The target was a DUF4352 domain-containing protein from Clostridium, possibly just one domain of it.

Target sequence: MDNKINEKTEEDKGPLSIGETAYINDENGVKSMAITIDNVKLTDERNQFSEKEAEKVVVIEYTYENIADEENLYVFDSNFKVYDASGNVLETYPAGAEKYPQAISKGKKCTANMSFALNNESNNLELEFYDNMFNGKASEVFNISAE

Starting minibinder sequence: MSLPEELFSELREILEKYGLISEKILDAFRSQLDRAAGKDDPPLFAALRDQIAYIEKKARKAKQ

Here is the predicted structure of the unmutated complex.
């Protein structure tokens, strides 16, 4: 006996935490993809080919699923904006290279890493996900913290 | 011109074509090129070419 759908409107979604899955609808209201932030960790890794400096480097692991998109789905760092506890946007950092994102067909999943330079004493982050990187409004927001 | 420079130039030209120049996207893509160079990983460069194609698809949709 199911008596209630725990649906949320776009306005009621958020912020999500690590391990919680965001489901994103297409323009017809059909669930088309999912994304989860799996973990967030600090790393001592530095890239000798980068001029970027970072007090801390944060590696964000995420999993995305193509539920219903007949075109391939691809989620990489350009789909995100990451903010520190002071509200400053983080620059990407070329680290955490072991799990590269790949384009995936319908019914498939991908787990990948992306990394950012964090120059704040707090490890608390706000992560905005954009299913189209050219949209002006985030599709989902996560509140996360690096360990 | 090296492969990383060719890929970066291709992305920039695509963004210009659609009037969607984004320093954020270009900076993020350069970071991925730096990540790939540090790994000496030819399959990763092929994946970055796929990212360019995906970005063009999203740009086209945004302009329709």
């Amino acid at each position: 006996m199911d008596n209630k759908i725990n649906e949320k409107t776009e306005e009621d979604k958020g912020p999500l935490s690590i391990g919680e899955t965001a489901y994103i609808n297409d323009e017809n209201g059909v669930k088309s993809m999912a994304i989860t932030i799996d973990n967030v960790k600090l790393t001592d890794e530095r890239n000798q080919f980068s001029e970027k400096e970072a007090e801390k480097v944060v590696v964000i692991e995420y999993t995305y699923e193509n539920i219903a998109d007949e075109e391939n789905l691809y989620v990489f760092d350009s789909n995100f904006k990451v903010y520190d506890a002071s509200g400053n946007v983080l620059e990407t950092y070329p680290a955490g290279a072991e799990k590269y994102p790949q384009a995936i067909s319908k019914g498939k999943k991908c787990t990948a890493n992306m990394s950012f330079a964090l120059n704040n004493e707090s490890n608390n982050l706000e992560l905005e996900f954009y299913d189209n990187m050219f949209n002006g409004k985030a599709s989902e927001v996560f509140n996360i913290s690096a360990e | 011109m090296s492969l990383p420079e060719e890929l970066f130039s291709e992305l920039r030209e695509i963004l210009e074509k659609y009037g969607l120049i984004s320093e954020k996207i270009l900076d993020a893509f350069r970071s991925q090129l730096d990540r790939a160079a540090g790994k000496d990983d030819p399959p990763l460069f092929a994946a970055l070419r796929d990212q360019i194609a995906y970005i063009e698809k999203k740009a086209r949709k945004a302009k329709q």

All structures and binding outcomes here are computed predictions, and none was tested by experiment.

## Candidate 1: positions 35 and 58

The starting binder received two substitutions, R to Y at position 35 and K to M at position 58. Predicted binding was stronger, and this became the working design.

In the binder's second helix, R35 had lain against target P94, G96 and Y100, hydrogen bonding to the G96 backbone. Y35 covered P94, A95 and A97 and bonded to the A97 backbone instead. A flat ring may suit this loop of small residues. In the third helix, M58 stayed against target N132 and F134 but gave up lysine's contact with M133 and its bond to the D131 backbone. Either substitution could have supplied the gain.

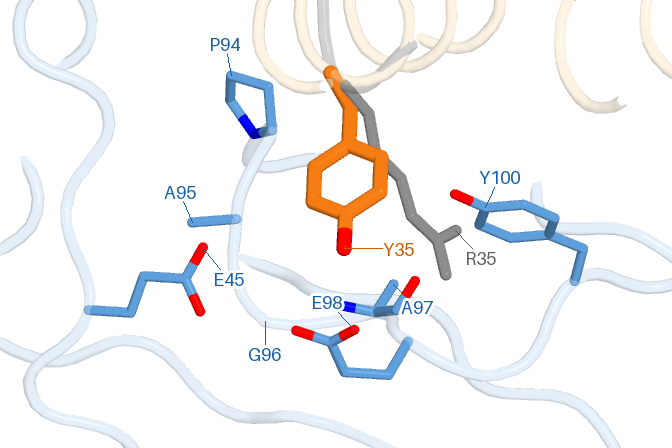
R to Y at position 35 beside target P94 to E98, with the old side chain gray, the new one orange and the target blue. Each close-up shows one of several predicted models, with close polar atoms joined by dashes; some don't hold up in repeat predictions, and the text doesn't count them.

## Candidate 2: positions 35 and 58

Changing Y to A at position 35 and M to K at position 58 left predicted binding about the same, so the working design stood.

Alanine reached only P94 of the target loop. Meanwhile, K58 regained target M133 and binder D34 recovered a backbone hydrogen bond to target N47, which may have offset the missing ring.

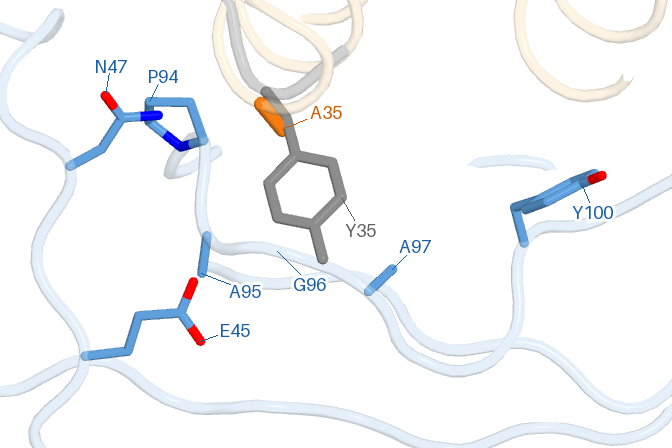
Y to A at position 35, near target P94, A95 and A97.

## Candidate 3: positions 25 and 35

This candidate combined I to F at position 25 with Y to S at position 35. Predicted binding was much weaker.

Serine, like alanine, touched only target P94. In the second helix, F25 kept isoleucine's contacts with target M133 and F134 and added S78, but its neighbor K24 lost target K81 and its hydrogen bonds to the S78 and F80 backbone. Since shrinking position 35 had just been tolerated, crowding by F25 was a plausible cause.

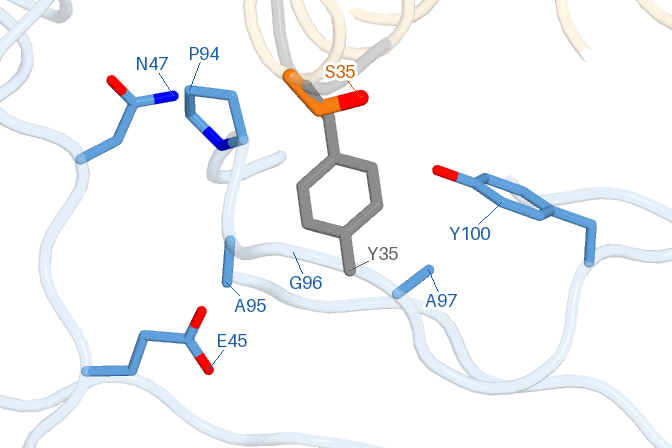
Y to S at position 35, facing target P94 to A97.

## Candidate 4: positions 32 and 34

Predicted binding weakened with Q to F at position 32 and D to F at position 34.

On the binder's second helix, Q32 had hydrogen bonded to target D77, and D34 had rested against target P94. Neither phenylalanine found a lasting partner. A hydrophobic ring cannot replace an amide's hydrogen bond to a carboxylate, and it offers little unless it has a surface to cover.

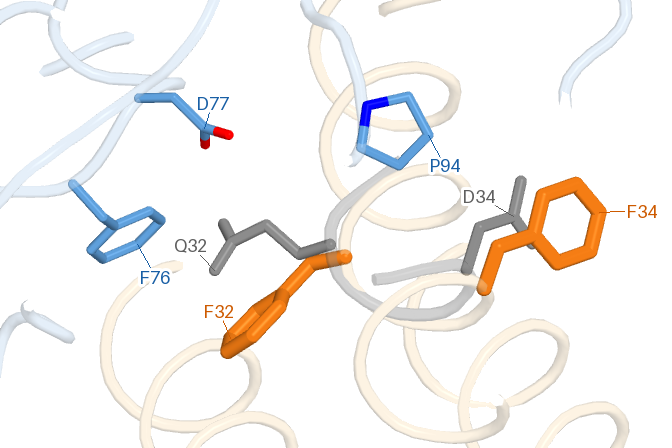
Q to F at position 32 and D to F at position 34, with target F76, D77 and P94.

## Candidate 5: positions 15 and 44

Two leucines changed, L to I at position 15 and L to I at position 44, and predicted binding was weaker.

From the first helix, L15 had reached target F134, whereas I15 made no consistent contact. In the third helix, I44 still met target Y100. Isoleucine branches closer to the backbone than leucine, and that shape may have kept position 15 from reaching its partner.

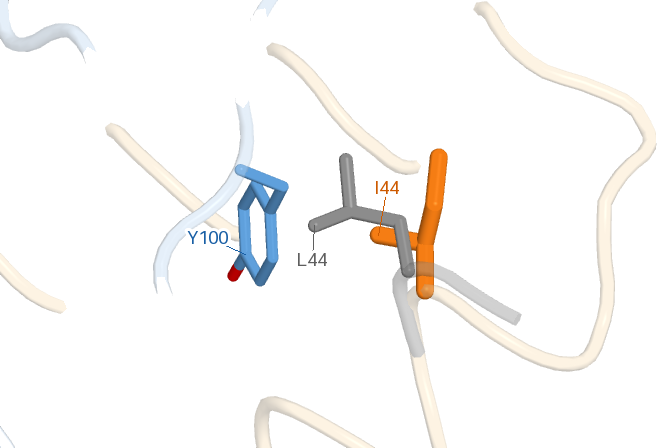
L to I at position 44, next to target Y100.

## Candidate 6: positions 31 and 59

Substituting S to V at position 31 and A to F at position 59 made predicted binding far weaker.

Binder S31 had sat against target T92, and valine extended this to K52, Y93 and P94. F59 met target F134, as alanine had. However, binder L15 lost F134, and K24 lost its bonds to the target backbone. The added bulk may have displaced the binder, so new local contacts came at a cost elsewhere.

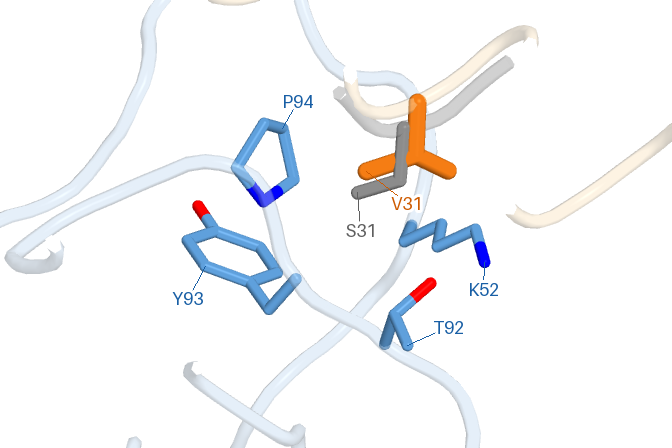
S to V at position 31, among target K52, T92, Y93 and P94.

## Candidate 7: positions 13 and 58

With E to A at position 13 and M to K at position 58, predicted binding was weaker.

Position 13, in the first helix, had no stable contact with the target in either form. K58 kept target F134 but lost both the packing and the backbone hydrogen bond with N132. Lysine had held N132 in earlier designs, so this loss seemed to depend on context.

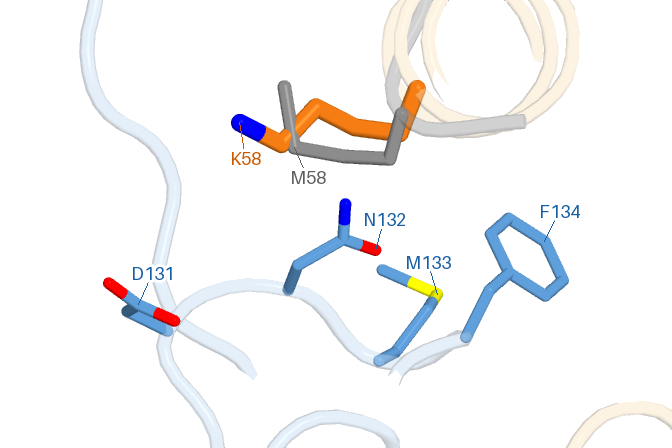
M to K at position 58, alongside target D131 to F134.

## Candidate 8: positions 47 and 54

The substitutions were A to T at position 47 and Y to L at position 54, both in the third helix. They weakened predicted binding.

T47 preserved the hydrogen bond from the binder's backbone to target Y74. Y54 had spanned target L73, Y74 and F76, but the smaller leucine missed L73. This patch may need the breadth of a ring, though threonine's poor fit to helices could also have contributed.

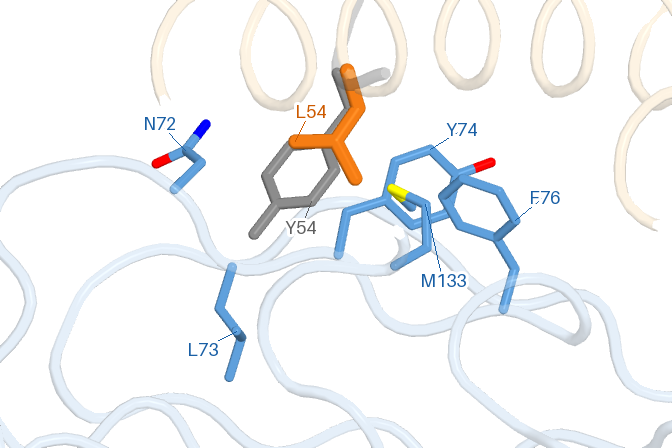
Y to L at position 54, against target L73, Y74 and F76.

## Candidate 9: positions 27 and 41

Predicted binding was essentially unchanged by D to N at position 27 and D to E at position 41, and neither was kept.

In the second helix, D27 had formed a salt bridge with target K52 while lying near the negative E91. Neutral asparagine removed attraction and repulsion together, which perhaps cancelled out. In a binder loop, E41 only grazed target Y100.

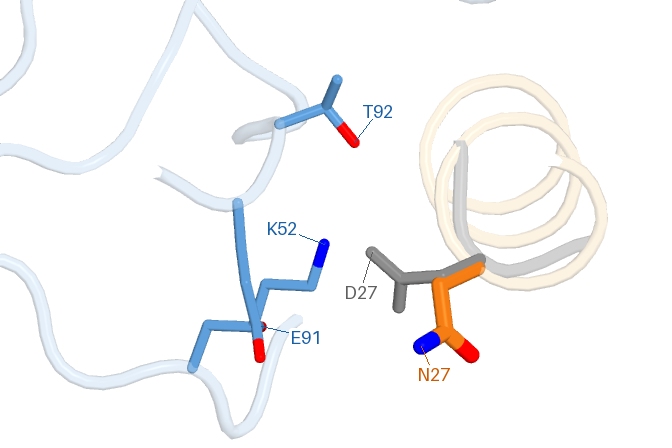
D to N at position 27, near target K52, E91 and T92.

## Candidate 10: positions 44 and 51

This candidate carried L to H at position 44 and Q to R at position 51. Predicted binding was stronger, and both substitutions entered the working design.

H44 lay against target Y100, as leucine had. In the third helix, R51 retained glutamine's packing on target Y74 and F76 and added a salt bridge to D77, while binder Q32 let go of D77. Arginine can lie along aromatic rings and still deliver a positive charge, making it the likelier contributor, although it was not tested alone.

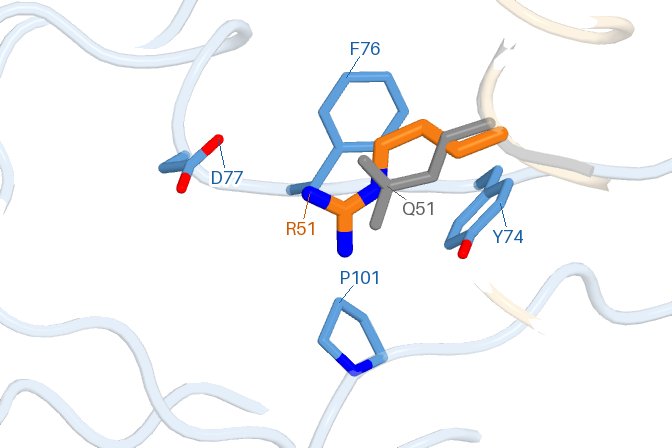
Q to R at position 51, with target Y74, F76 and D77.

## Candidate 11: positions 35 and 58

Weaker predicted binding followed Y to E at position 35 and M to K at position 58.

Binder Y35 had by now covered target P94 through E98. Glutamate packed against only P94 and G96, though it hydrogen bonded to Y100 and the A97 backbone. K58 added a bond to the target's D131 backbone. The extra polar contacts apparently did not make up for the lost coverage.

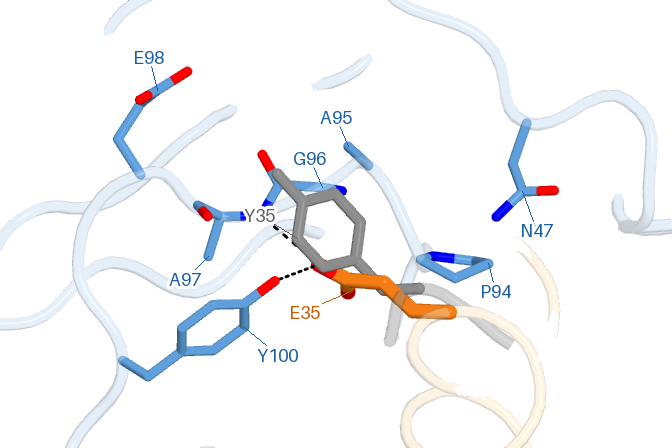
Y to E at position 35, beside target P94 to E98 and Y100.

## Candidate 12: positions 15 and 25

Changing L to F at position 15 and I to L at position 25 weakened predicted binding.

Both binder residues still touched target F134, but L25 traded M133 for S78. Further along the second helix, D34 and Y35 lost target P94. Reshaping the cluster around F134 may have shifted that helix.

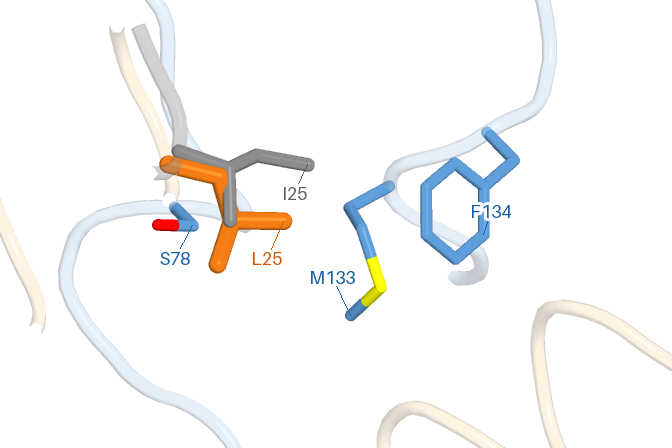
I to L at position 25, near target S78, M133 and F134.

## Candidate 13: positions 51 and 54

Next came R to E at position 51 and Y to T at position 54. Predicted binding was weaker.

E51 gained a hydrogen bond to target Y74, but replaced the salt bridge with a negative charge close to D77. T54, like leucine before it, failed to reach target L73. Both the repulsion and the reduced packing could have mattered.

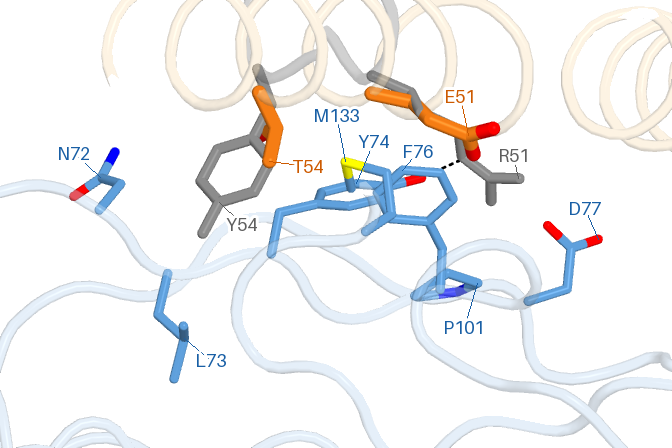
R to E at position 51 and Y to T at position 54, facing target L73, Y74, F76 and D77.

## Candidate 14: positions 44 and 57

Predicted binding fell with H to W at position 44 and K to N at position 57.

Despite its size, W44 still met only target Y100. In the third helix, K57 had formed a salt bridge with target E71 and bonded to the N72 backbone. The shorter, uncharged asparagine managed just a hydrogen bond to E71, probably a poorer match for that acid.

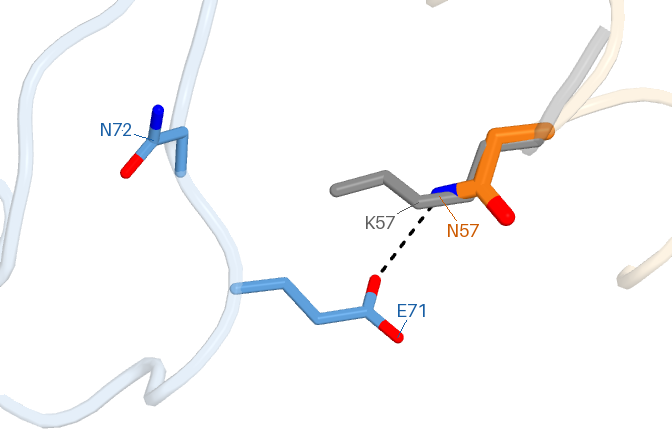
K to N at position 57, next to target E71 and N72.

## Candidate 15: positions 51 and 62

Pairing R to D at position 51 with A to F at position 62 gave much weaker predicted binding.

D51 stayed against target Y74 and F76 and hydrogen bonded to Y74 but, like glutamate, could not form the salt bridge to D77. Near the binder's end, F62 pressed against target F134, which alanine had only brushed. The lost charge pairing was a likely cause, though the new ring may have added crowding.

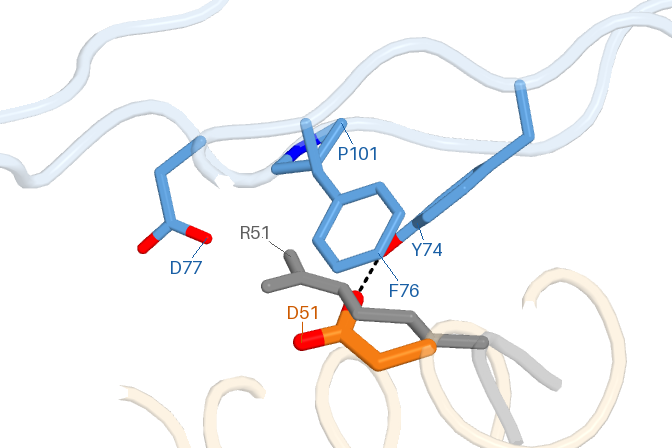
R to D at position 51, with target Y74, F76 and D77.

## Candidate 16: positions 35 and 58

Y to A at position 35 and M to K at position 58 were tried again, now alongside H44 and R51. Predicted binding was far weaker.

Alanine again kept only target P94. This time K58 missed target M133, and binder R51 lost its salt bridge to target D77. A pair tolerated in candidate 2 thus proved costly here, perhaps because Y35 and M58 helped hold the binder where R51 could reach its partner.

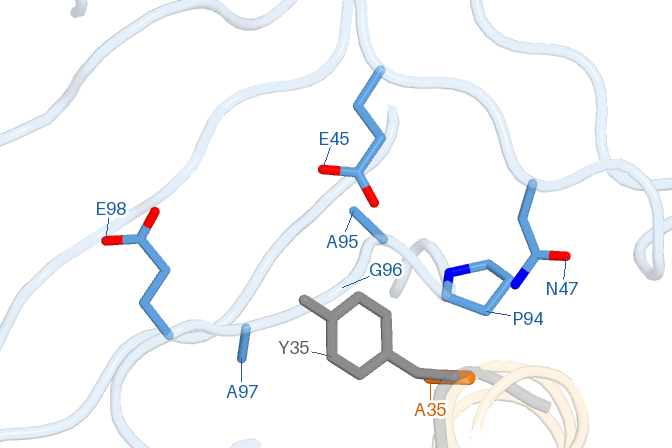
Y to A at position 35, opposite target P94 to E98.

## Candidate 17: positions 55 and 59

Substituting I to V at position 55 and A to I at position 59 made no clear difference to predicted binding, and the working design remained.

V55 still touched target F76 and F134, and I59 still touched F134. This face of the third helix seemed to accept modest changes among aliphatic side chains.

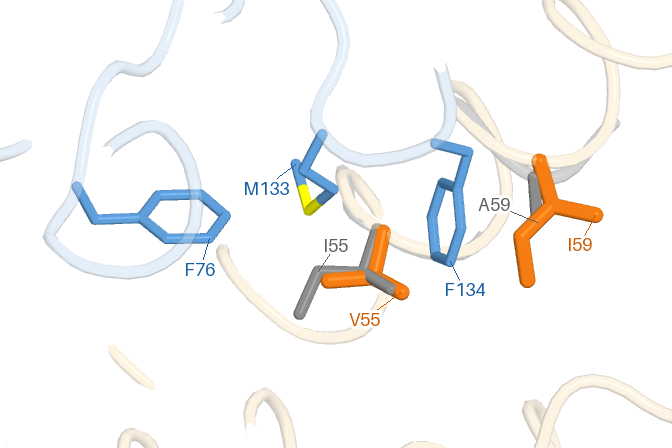
I to V at position 55 and A to I at position 59, beside target F76, M133 and F134.

## What the predictions favor

The best design was candidate 10, carrying Y35, H44, R51 and M58. Its predicted binding was much stronger than that of the starting binder, and its interface was modelled with confidence.

Final sequence: MSLPEELFSELREILEKYGLISEKILDAFRSQLDYAAGKDDPPHFAALRDRIAYIEKMARKAKQ

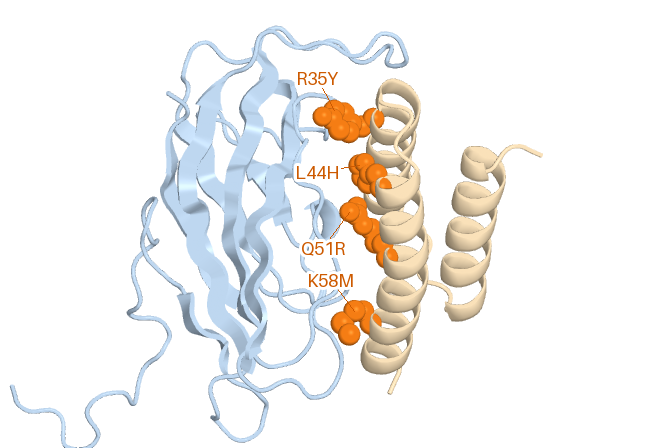
The final complex, with the target pale blue, the binder pale orange and the substituted side chains as orange spheres.

Because substitutions came in pairs, the preferences at single positions are inferences. The predictions favored a fitted hydrophobic cluster around target F134, built from binder L15, L20, I25, I55, M58 and A59. They also favored tyrosines at position 54, across target L73, Y74 and F76, and at position 35, along target P94 to E98, with H44 against target Y100. Long, positive side chains suited the target's acids, with R51 meeting D77, and K57 and K61 meeting E71. A small, polar S31 fitted beside target K52 and T92.

The changes to avoid were acids at position 51, smaller residues at 54, loss of the charge at 57 and, once H44 and R51 were present, replacing Y35 and M58 together. Extra bulk was no shortcut: every candidate that introduced phenylalanine, whether around target F134 or at binder positions 32 and 34, had weaker predicted binding.